Interviewer: Which surface does this antibody Fv cover on the bacterial ribosomal silencing factor RsfS?

The target sequence is MLSAARIAAEAALAKKAEDVVILDVRGLTSYADYFVLATGTSDRQVMAIADSIQEEMRKAGHRELGIEGYELGEWVLLDFGDVVAHVFDEETRRLYDIEGLWAEAPRISME

The starting binder is VH: QVQLVQSGAEVKKPGASVKVSCKASGYTFIVPLFHWVRQAPGQGLEYMGWINSNNGATNYAQKFQGRVTMTRDTSISTVYMEVRRLRSDDTAVYYCATLSPISHVWGQGTLVTVSS VL: DIVMTQSPSSLSASVGDRVTITCRASQNISIKLHWYQHEPGKAPKLLIYAASNLAGGVTSRFSGSGSGTDFTLTISTLQPEDFATYYCLQSSSQLRTFGGGTKVDIK

The two are predicted to dock like this:
């Protein structure tokens, strides 16, 4: 599933997402294997990043189980089962600090 | 999926403090902000502020600055809201809630009665 | 604080009536406006999120519209279970604010 997480991360980068990070949460939760975090600078860019992730994951055969928050463009959650993508605007990412909760998770940088 | 269960009703005298708990269960995934809202008898909903359960950060509505403290205990998935120097007009039902597109769940409410 | 001005504060209506409730924000909040139904003794229930999106499990008699500063909740055909108090809530700022509420009473 790391390959699926990288597909989601690359799809985010294709829409100029900022601060794209893959968190390896295996062994820390049973919910997923990887979280993919990305930031858009506007609600429209957040929606565009989410659209790109949905399309590229669909092309690669990874089934979408759910999407939440798309309409507000502040925090979009895309659930693919073993991979969960989070697309934030800048303010919401700082405010929610999801990375703080998972500080012990290895981070896989896109660089 | 998320349920918020609050502590039971309390009766307090003016000048005392009250601390209400809100325990999250069924929570497989952190929605970070827990909001507190109250409703006094015959009044509308009044927003009090929030705590971020991930890092403990808080933001209080102006009316409650200096009298309200929100805290968390991540080991038991619980947030707390304390009102100090209680007055009779603090009599209300106090709710915790998640108010996000991903989760919009309310606790059952906690009646706090302030009477002499 | 973003001030939410909700009107009317109360109204009387009969079963079958069309009911319209409004909220006005003191500044542009885009579509970051949500509608709640509140019955005494129960927790508030989300009806409409992001101005116009029906929350899961909510009857299609409820609808919302608006953006920017002016928002409307409509109940197309009032039913007995719809007699409650309705609140708008803005989420544009970190600190939320509620409208003053609209109590819908039986005529």

Designer: It covers a patch of helix, strand and loop, where exposed leucines and aromatic rings lie among acidic side chains. All structures and binding outcomes here come from computation, not measurement. Numbering runs sequentially along each chain, without an antibody scheme.

Interviewer: Light-chain Asn53, in CDR-L2, rests against target Glu71. Should p.Asn53Ser go into affinity maturation?

Designer: It's optional; predicted binding seems unaffected, so the parent sequence, our best so far, stays. Serine only grazes Glu71, suggesting that this contact contributes little.

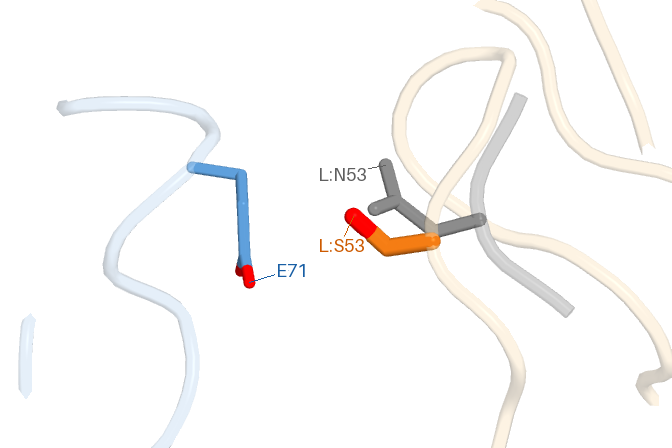
Light-chain p.Asn53Ser beside target Glu71, with the old side chain gray, the new one orange and target residues blue. Only one of the repeated predictions is pictured each time, with dashes for its possible hydrogen bonds; the discussion ignores those that don't recur across predictions.

Interviewer: Heavy-chain Pro101, in CDR-H3, lies against target Gly69 and Leu72. Does the p.Pro101Arg design bind more tightly than the parent sequence?

Designer: No, predicted binding is far weaker, and no reliable pose emerges. Despite the acidic neighborhood, arginine may be too long here, or the loop may need proline's rigidity.

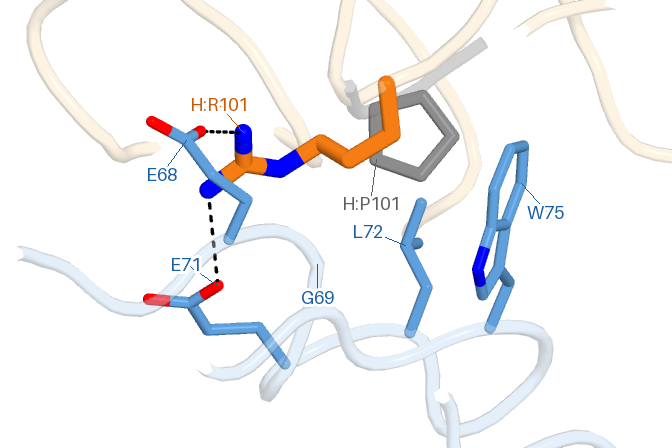
Heavy-chain p.Pro101Arg with target Glu68, Gly69, Glu71, Leu72 and Trp75.

Interviewer: Light-chain His34, in CDR-L1, touches target Leu72. Tell me whether p.His34Leu leaves binding better or worse.

Designer: Neither; modelled binding looks about equal, and histidine stays. Leucine makes no lasting target contact, while heavy-chain Pro101 shifts from target Leu72 to Trp75. The histidine contact appears dispensable.

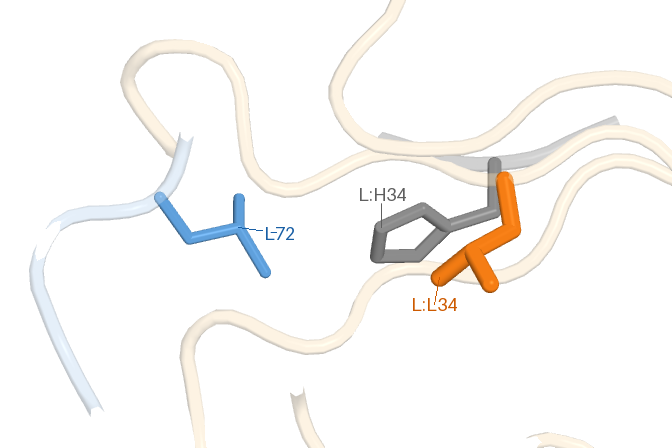
Light-chain p.His34Leu with target Leu72.

Interviewer: Heavy-chain Ile30, in CDR-H1, just brushes target Trp75 and Ile98. Is p.Ile30Val worth including?

Designer: It's optional, with little predicted effect, and isn't carried forward. Valine meets target Leu101, and heavy-chain Thr28 reaches target Tyr31. Either branched hydrophobic residue seems adequate.

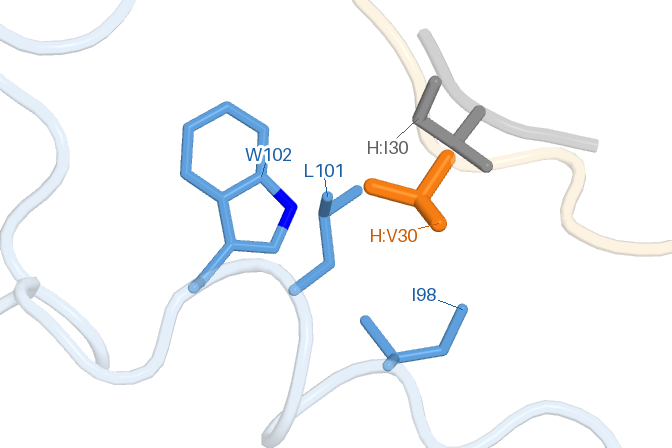
Heavy-chain p.Ile30Val near target Ile98, Leu101 and Trp102.

Interviewer: Heavy-chain Asn52, in CDR-H2, hydrogen-bonds to the backbone of target Leu95 and Tyr96. Does p.Asn52Glu tighten binding?

Designer: No, binding is predicted to be much weaker, with no dependable pose. Glutamate cannot donate hydrogen bonds to backbone carbonyls, and target Asp97 may repel it.

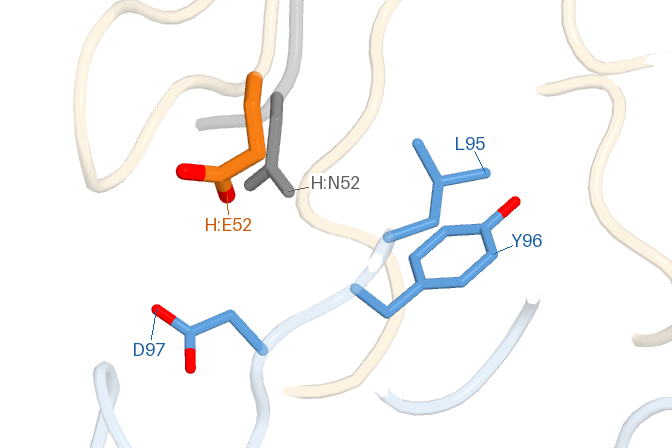
Heavy-chain p.Asn52Glu with target Leu95, Tyr96 and Asp97.

Interviewer: Heavy-chain Leu33, in CDR-H1, nestles against target Leu95 and Tyr96. Is binding better or worse with p.Leu33Tyr?

Designer: Far worse, by prediction. The complex has no convincing arrangement, perhaps because a rigid ring overfills the space leucine occupies.

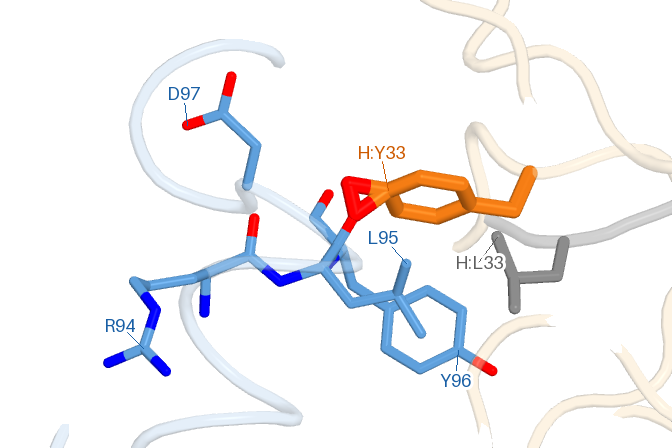
Heavy-chain p.Leu33Tyr with target Arg94, Leu95, Tyr96 and Asp97.

Interviewer: Should heavy-chain p.Leu33Thr, replacing that same leucine against target Leu95 and Tyr96, go forward?

Designer: No, it seems to undermine predicted binding severely, again leaving the pose uncertain. Threonine is shorter and more polar. Together, these designs suggest the site needs both leucine's shape and its hydrophobicity.

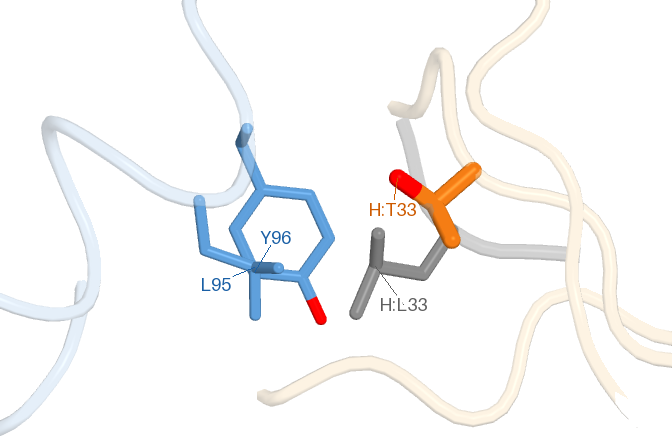
Heavy-chain p.Leu33Thr with target Leu95 and Tyr96.

Interviewer: Back at heavy-chain Asn52 and its bonds to the target backbone, does p.Asn52Ile give tighter binding?

Designer: No, computed binding is far weaker, without a trustworthy pose. Isoleucine is uncharged, so repulsion cannot explain both substitutions. Losing a hydrogen-bond donor could.

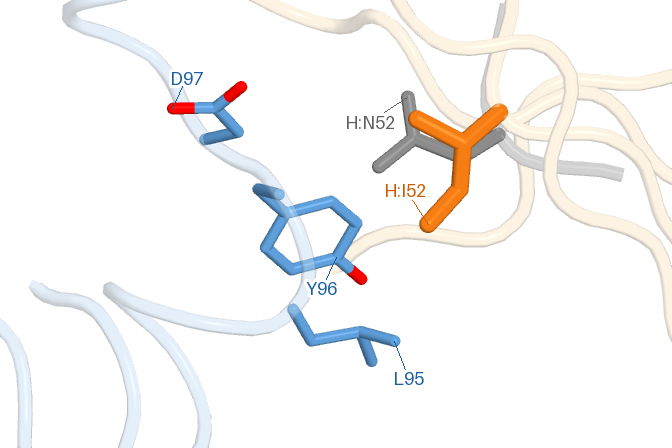
Heavy-chain p.Asn52Ile with target Leu95, Tyr96 and Asp97.

Interviewer: Light-chain Arg96, in CDR-L3, has no consistent contact with the target. Does p.Arg96Lys leave binding better or worse?

Designer: Better, in the prediction, and this becomes the parent sequence. Lysine makes no stable contact either. Heavy-chain Pro101 trades target Leu72 for Trp75, heavy-chain Pro32 leaves Trp75, and heavy-chain Asn52 loses its bond to target Tyr96. These shifts don't explain the gain, which may be indirect.

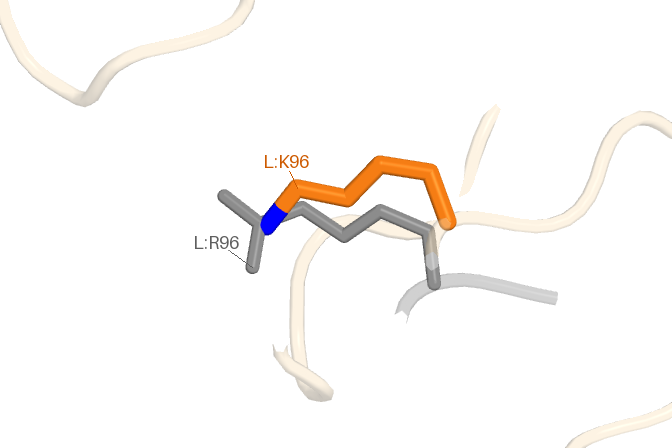
Light-chain p.Arg96Lys, with no target residue close enough to draw.

Interviewer: Heavy-chain Pro32, in CDR-H1, now sits against target Tyr96. Should p.Pro32Leu go into affinity maturation?

Designer: Yes, it seems to boost predicted binding, and it joins the parent sequence. Leucine reaches target Tyr96, Ile98 and Leu101, and heavy-chain Phe29 picks up target Trp102, although heavy-chain Asn54 loses a bond to the backbone of target Asp97. Fuller hydrophobic packing plausibly helps.

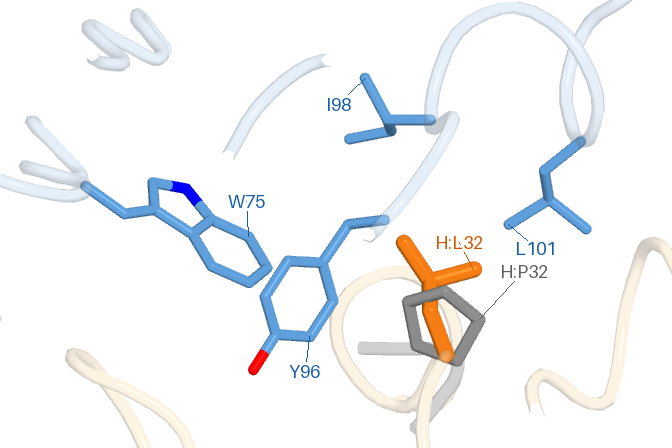
Heavy-chain p.Pro32Leu with target Trp75, Tyr96, Ile98 and Leu101.

Interviewer: Heavy-chain Ile102, in CDR-H3, presses on target Glu68, Trp75 and Leu77. Does the p.Ile102Lys design bind more tightly?

Designer: No, modelled binding is far weaker, so isoleucine stays. Lysine touches Glu68 and hydrogen-bonds to it through its backbone, but forms no salt bridge and gives up Trp75 and Leu77. Heavy-chain Leu32 also loses target Leu101. Hydrophobic cover probably matters more here than complementary charge.

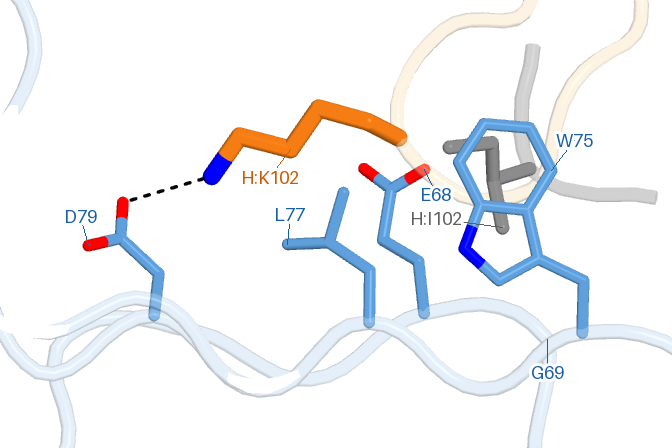
Heavy-chain p.Ile102Lys with target Glu68, Gly69, Trp75, Leu77 and Asp79.

Interviewer: In this parent sequence, heavy-chain Asn52 bonds to the backbone of target Leu95. Tell me whether p.Asn52His is better or worse.

Designer: Better, as modelled, and it is carried forward. Histidine hydrogen-bonds to the backbone of target Tyr96 and packs against that residue, while heavy-chain Asn54 gains a bond to the backbone of target Gly100. Unlike glutamate or isoleucine, tried in an earlier background, histidine can donate a hydrogen bond, and its ring likely adds useful surface.

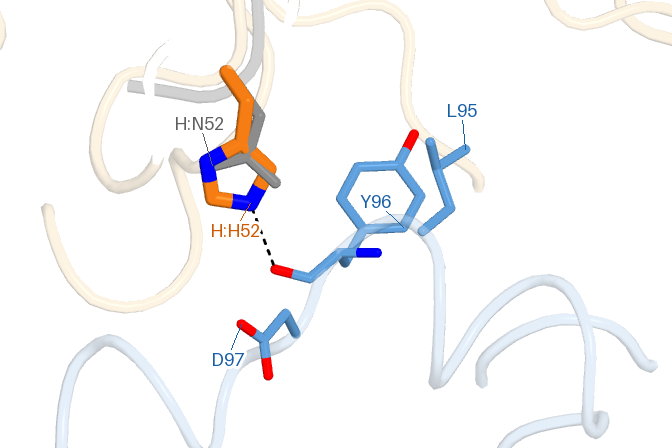
Heavy-chain p.Asn52His with target Leu95, Tyr96 and Asp97.

Interviewer: Light-chain Tyr49, a framework residue, covers target Gly69, Glu71 and Leu72. Should p.Tyr49Ser be included?

Designer: It's optional; predicted binding is about the same, and tyrosine stays. Serine keeps no regular target contact, so the ring apparently contributes less than its footprint suggests.

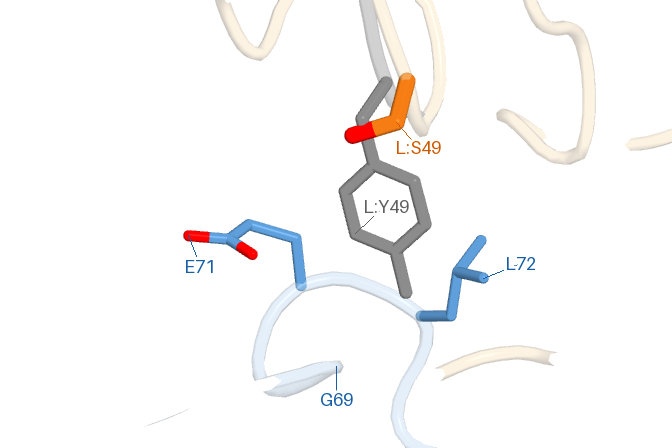
Light-chain p.Tyr49Ser with target Gly69, Glu71 and Leu72.

Interviewer: Next door, in CDR-L2, light-chain Ala50 touches target Leu72. Does p.Ala50Phe strengthen binding?

Designer: No, expected binding is much weaker, and the design finds no credible pose. Alanine probably fits where a phenyl ring would collide with the target helix.

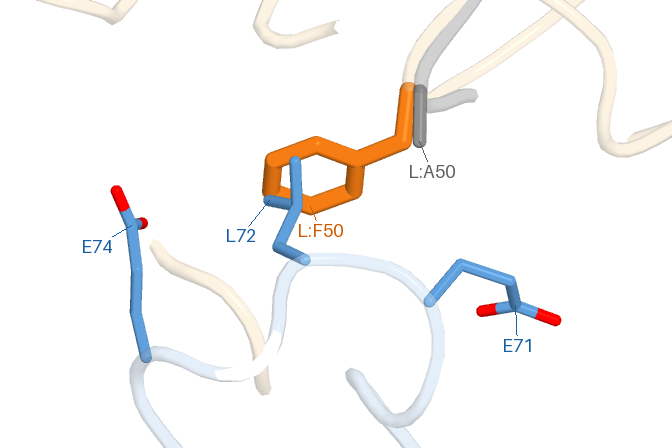
Light-chain p.Ala50Phe laid onto the parent sequence's pose, with target Glu71, Leu72 and Glu74.

Interviewer: Heavy-chain Leu32 contacts target Tyr96, Ile98 and Leu101. Is the reversion p.Leu32Pro better or worse?

Designer: Neither; computed binding looks about equal, so leucine remains. Proline now reaches those same residues, and heavy-chain Val31 gains target Trp75 and Tyr96, while heavy-chain Phe29 loses target Trp102. Leucine's earlier advantage may depend on the background, which now includes heavy-chain His52.

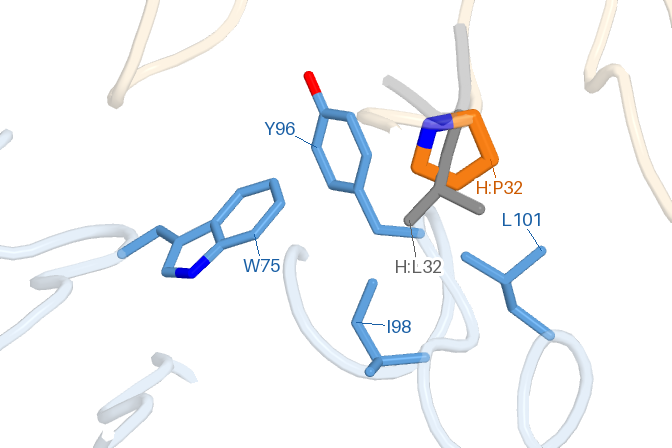
Heavy-chain p.Leu32Pro with target Trp75, Tyr96, Ile98 and Leu101.

Interviewer: Heavy-chain Ser100, in CDR-H3, lies against target Tyr96. Should p.Ser100Tyr go into affinity maturation?

Designer: No, it seems to undermine predicted binding. Tyrosine hardly meets Tyr96, heavy-chain Asn54 loses its bond to target Gly100, and light-chain Lys32 slips off target Leu72. The extra bulk probably unsettles the fit.

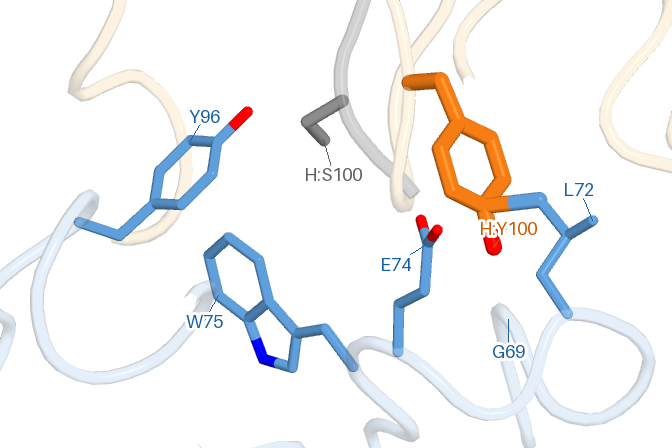
Heavy-chain p.Ser100Tyr with target Gly69, Leu72, Glu74, Trp75 and Tyr96.

Interviewer: Which design is best overall?

Designer: The one combining light-chain p.Arg96Lys with heavy-chain p.Pro32Leu and p.Asn52His. It is predicted to bind far better than the starting design, with a confidently modelled interface.

Its sequence is VH: QVQLVQSGAEVKKPGASVKVSCKASGYTFIVLLFHWVRQAPGQGLEYMGWIHSNNGATNYAQKFQGRVTMTRDTSISTVYMEVRRLRSDDTAVYYCATLSPISHVWGQGTLVTVSS VL: DIVMTQSPSSLSASVGDRVTITCRASQNISIKLHWYQHEPGKAPKLLIYAASNLAGGVTSRFSGSGSGTDFTLTISTLQPEDFATYYCLQSSSQLKTFGGGTKVDIK

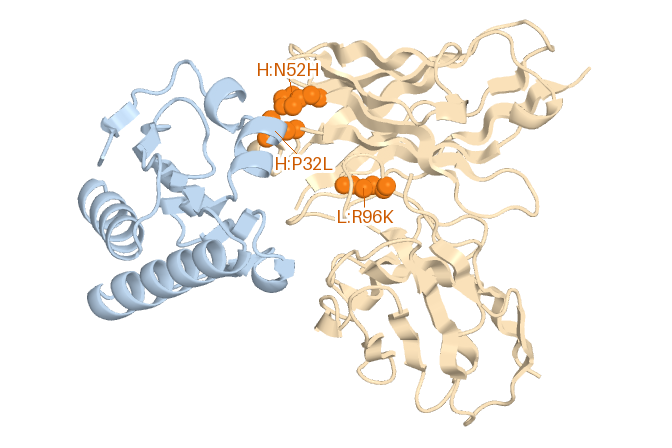
The whole final complex, with the target pale blue, the binder pale orange and side chains that differ from the start as orange spheres.

Interviewer: What does this target want from a binder?

Designer: The predictions favor closely fitted hydrophobic side chains: heavy-chain Leu33 against target Leu95 and Tyr96, and heavy-chain Ile102 against target Trp75 and Leu77. Heavy-chain position 32 covers target Tyr96, Ile98 and Leu101 with leucine or, in the final background, proline. Heavy-chain position 52 appears to need a hydrogen-bond donor facing the target backbone, preferably histidine.

They also favor compact residues at heavy-chain Ser100 and Pro101 and light-chain Ala50, and lysine over arginine at light-chain position 96. Heavy-chain Phe29 adds aromatic packing and light-chain Lys32 forms a salt bridge with target Glu74, though neither is tested by mutation. Light-chain positions 34, 49 and 53 seem tolerant of change.

What the predictions discourage is putting large rings into snug sites, removing the donor at heavy-chain position 52, or trading CDR-H3 packing for positive charge just because the target is acidic nearby.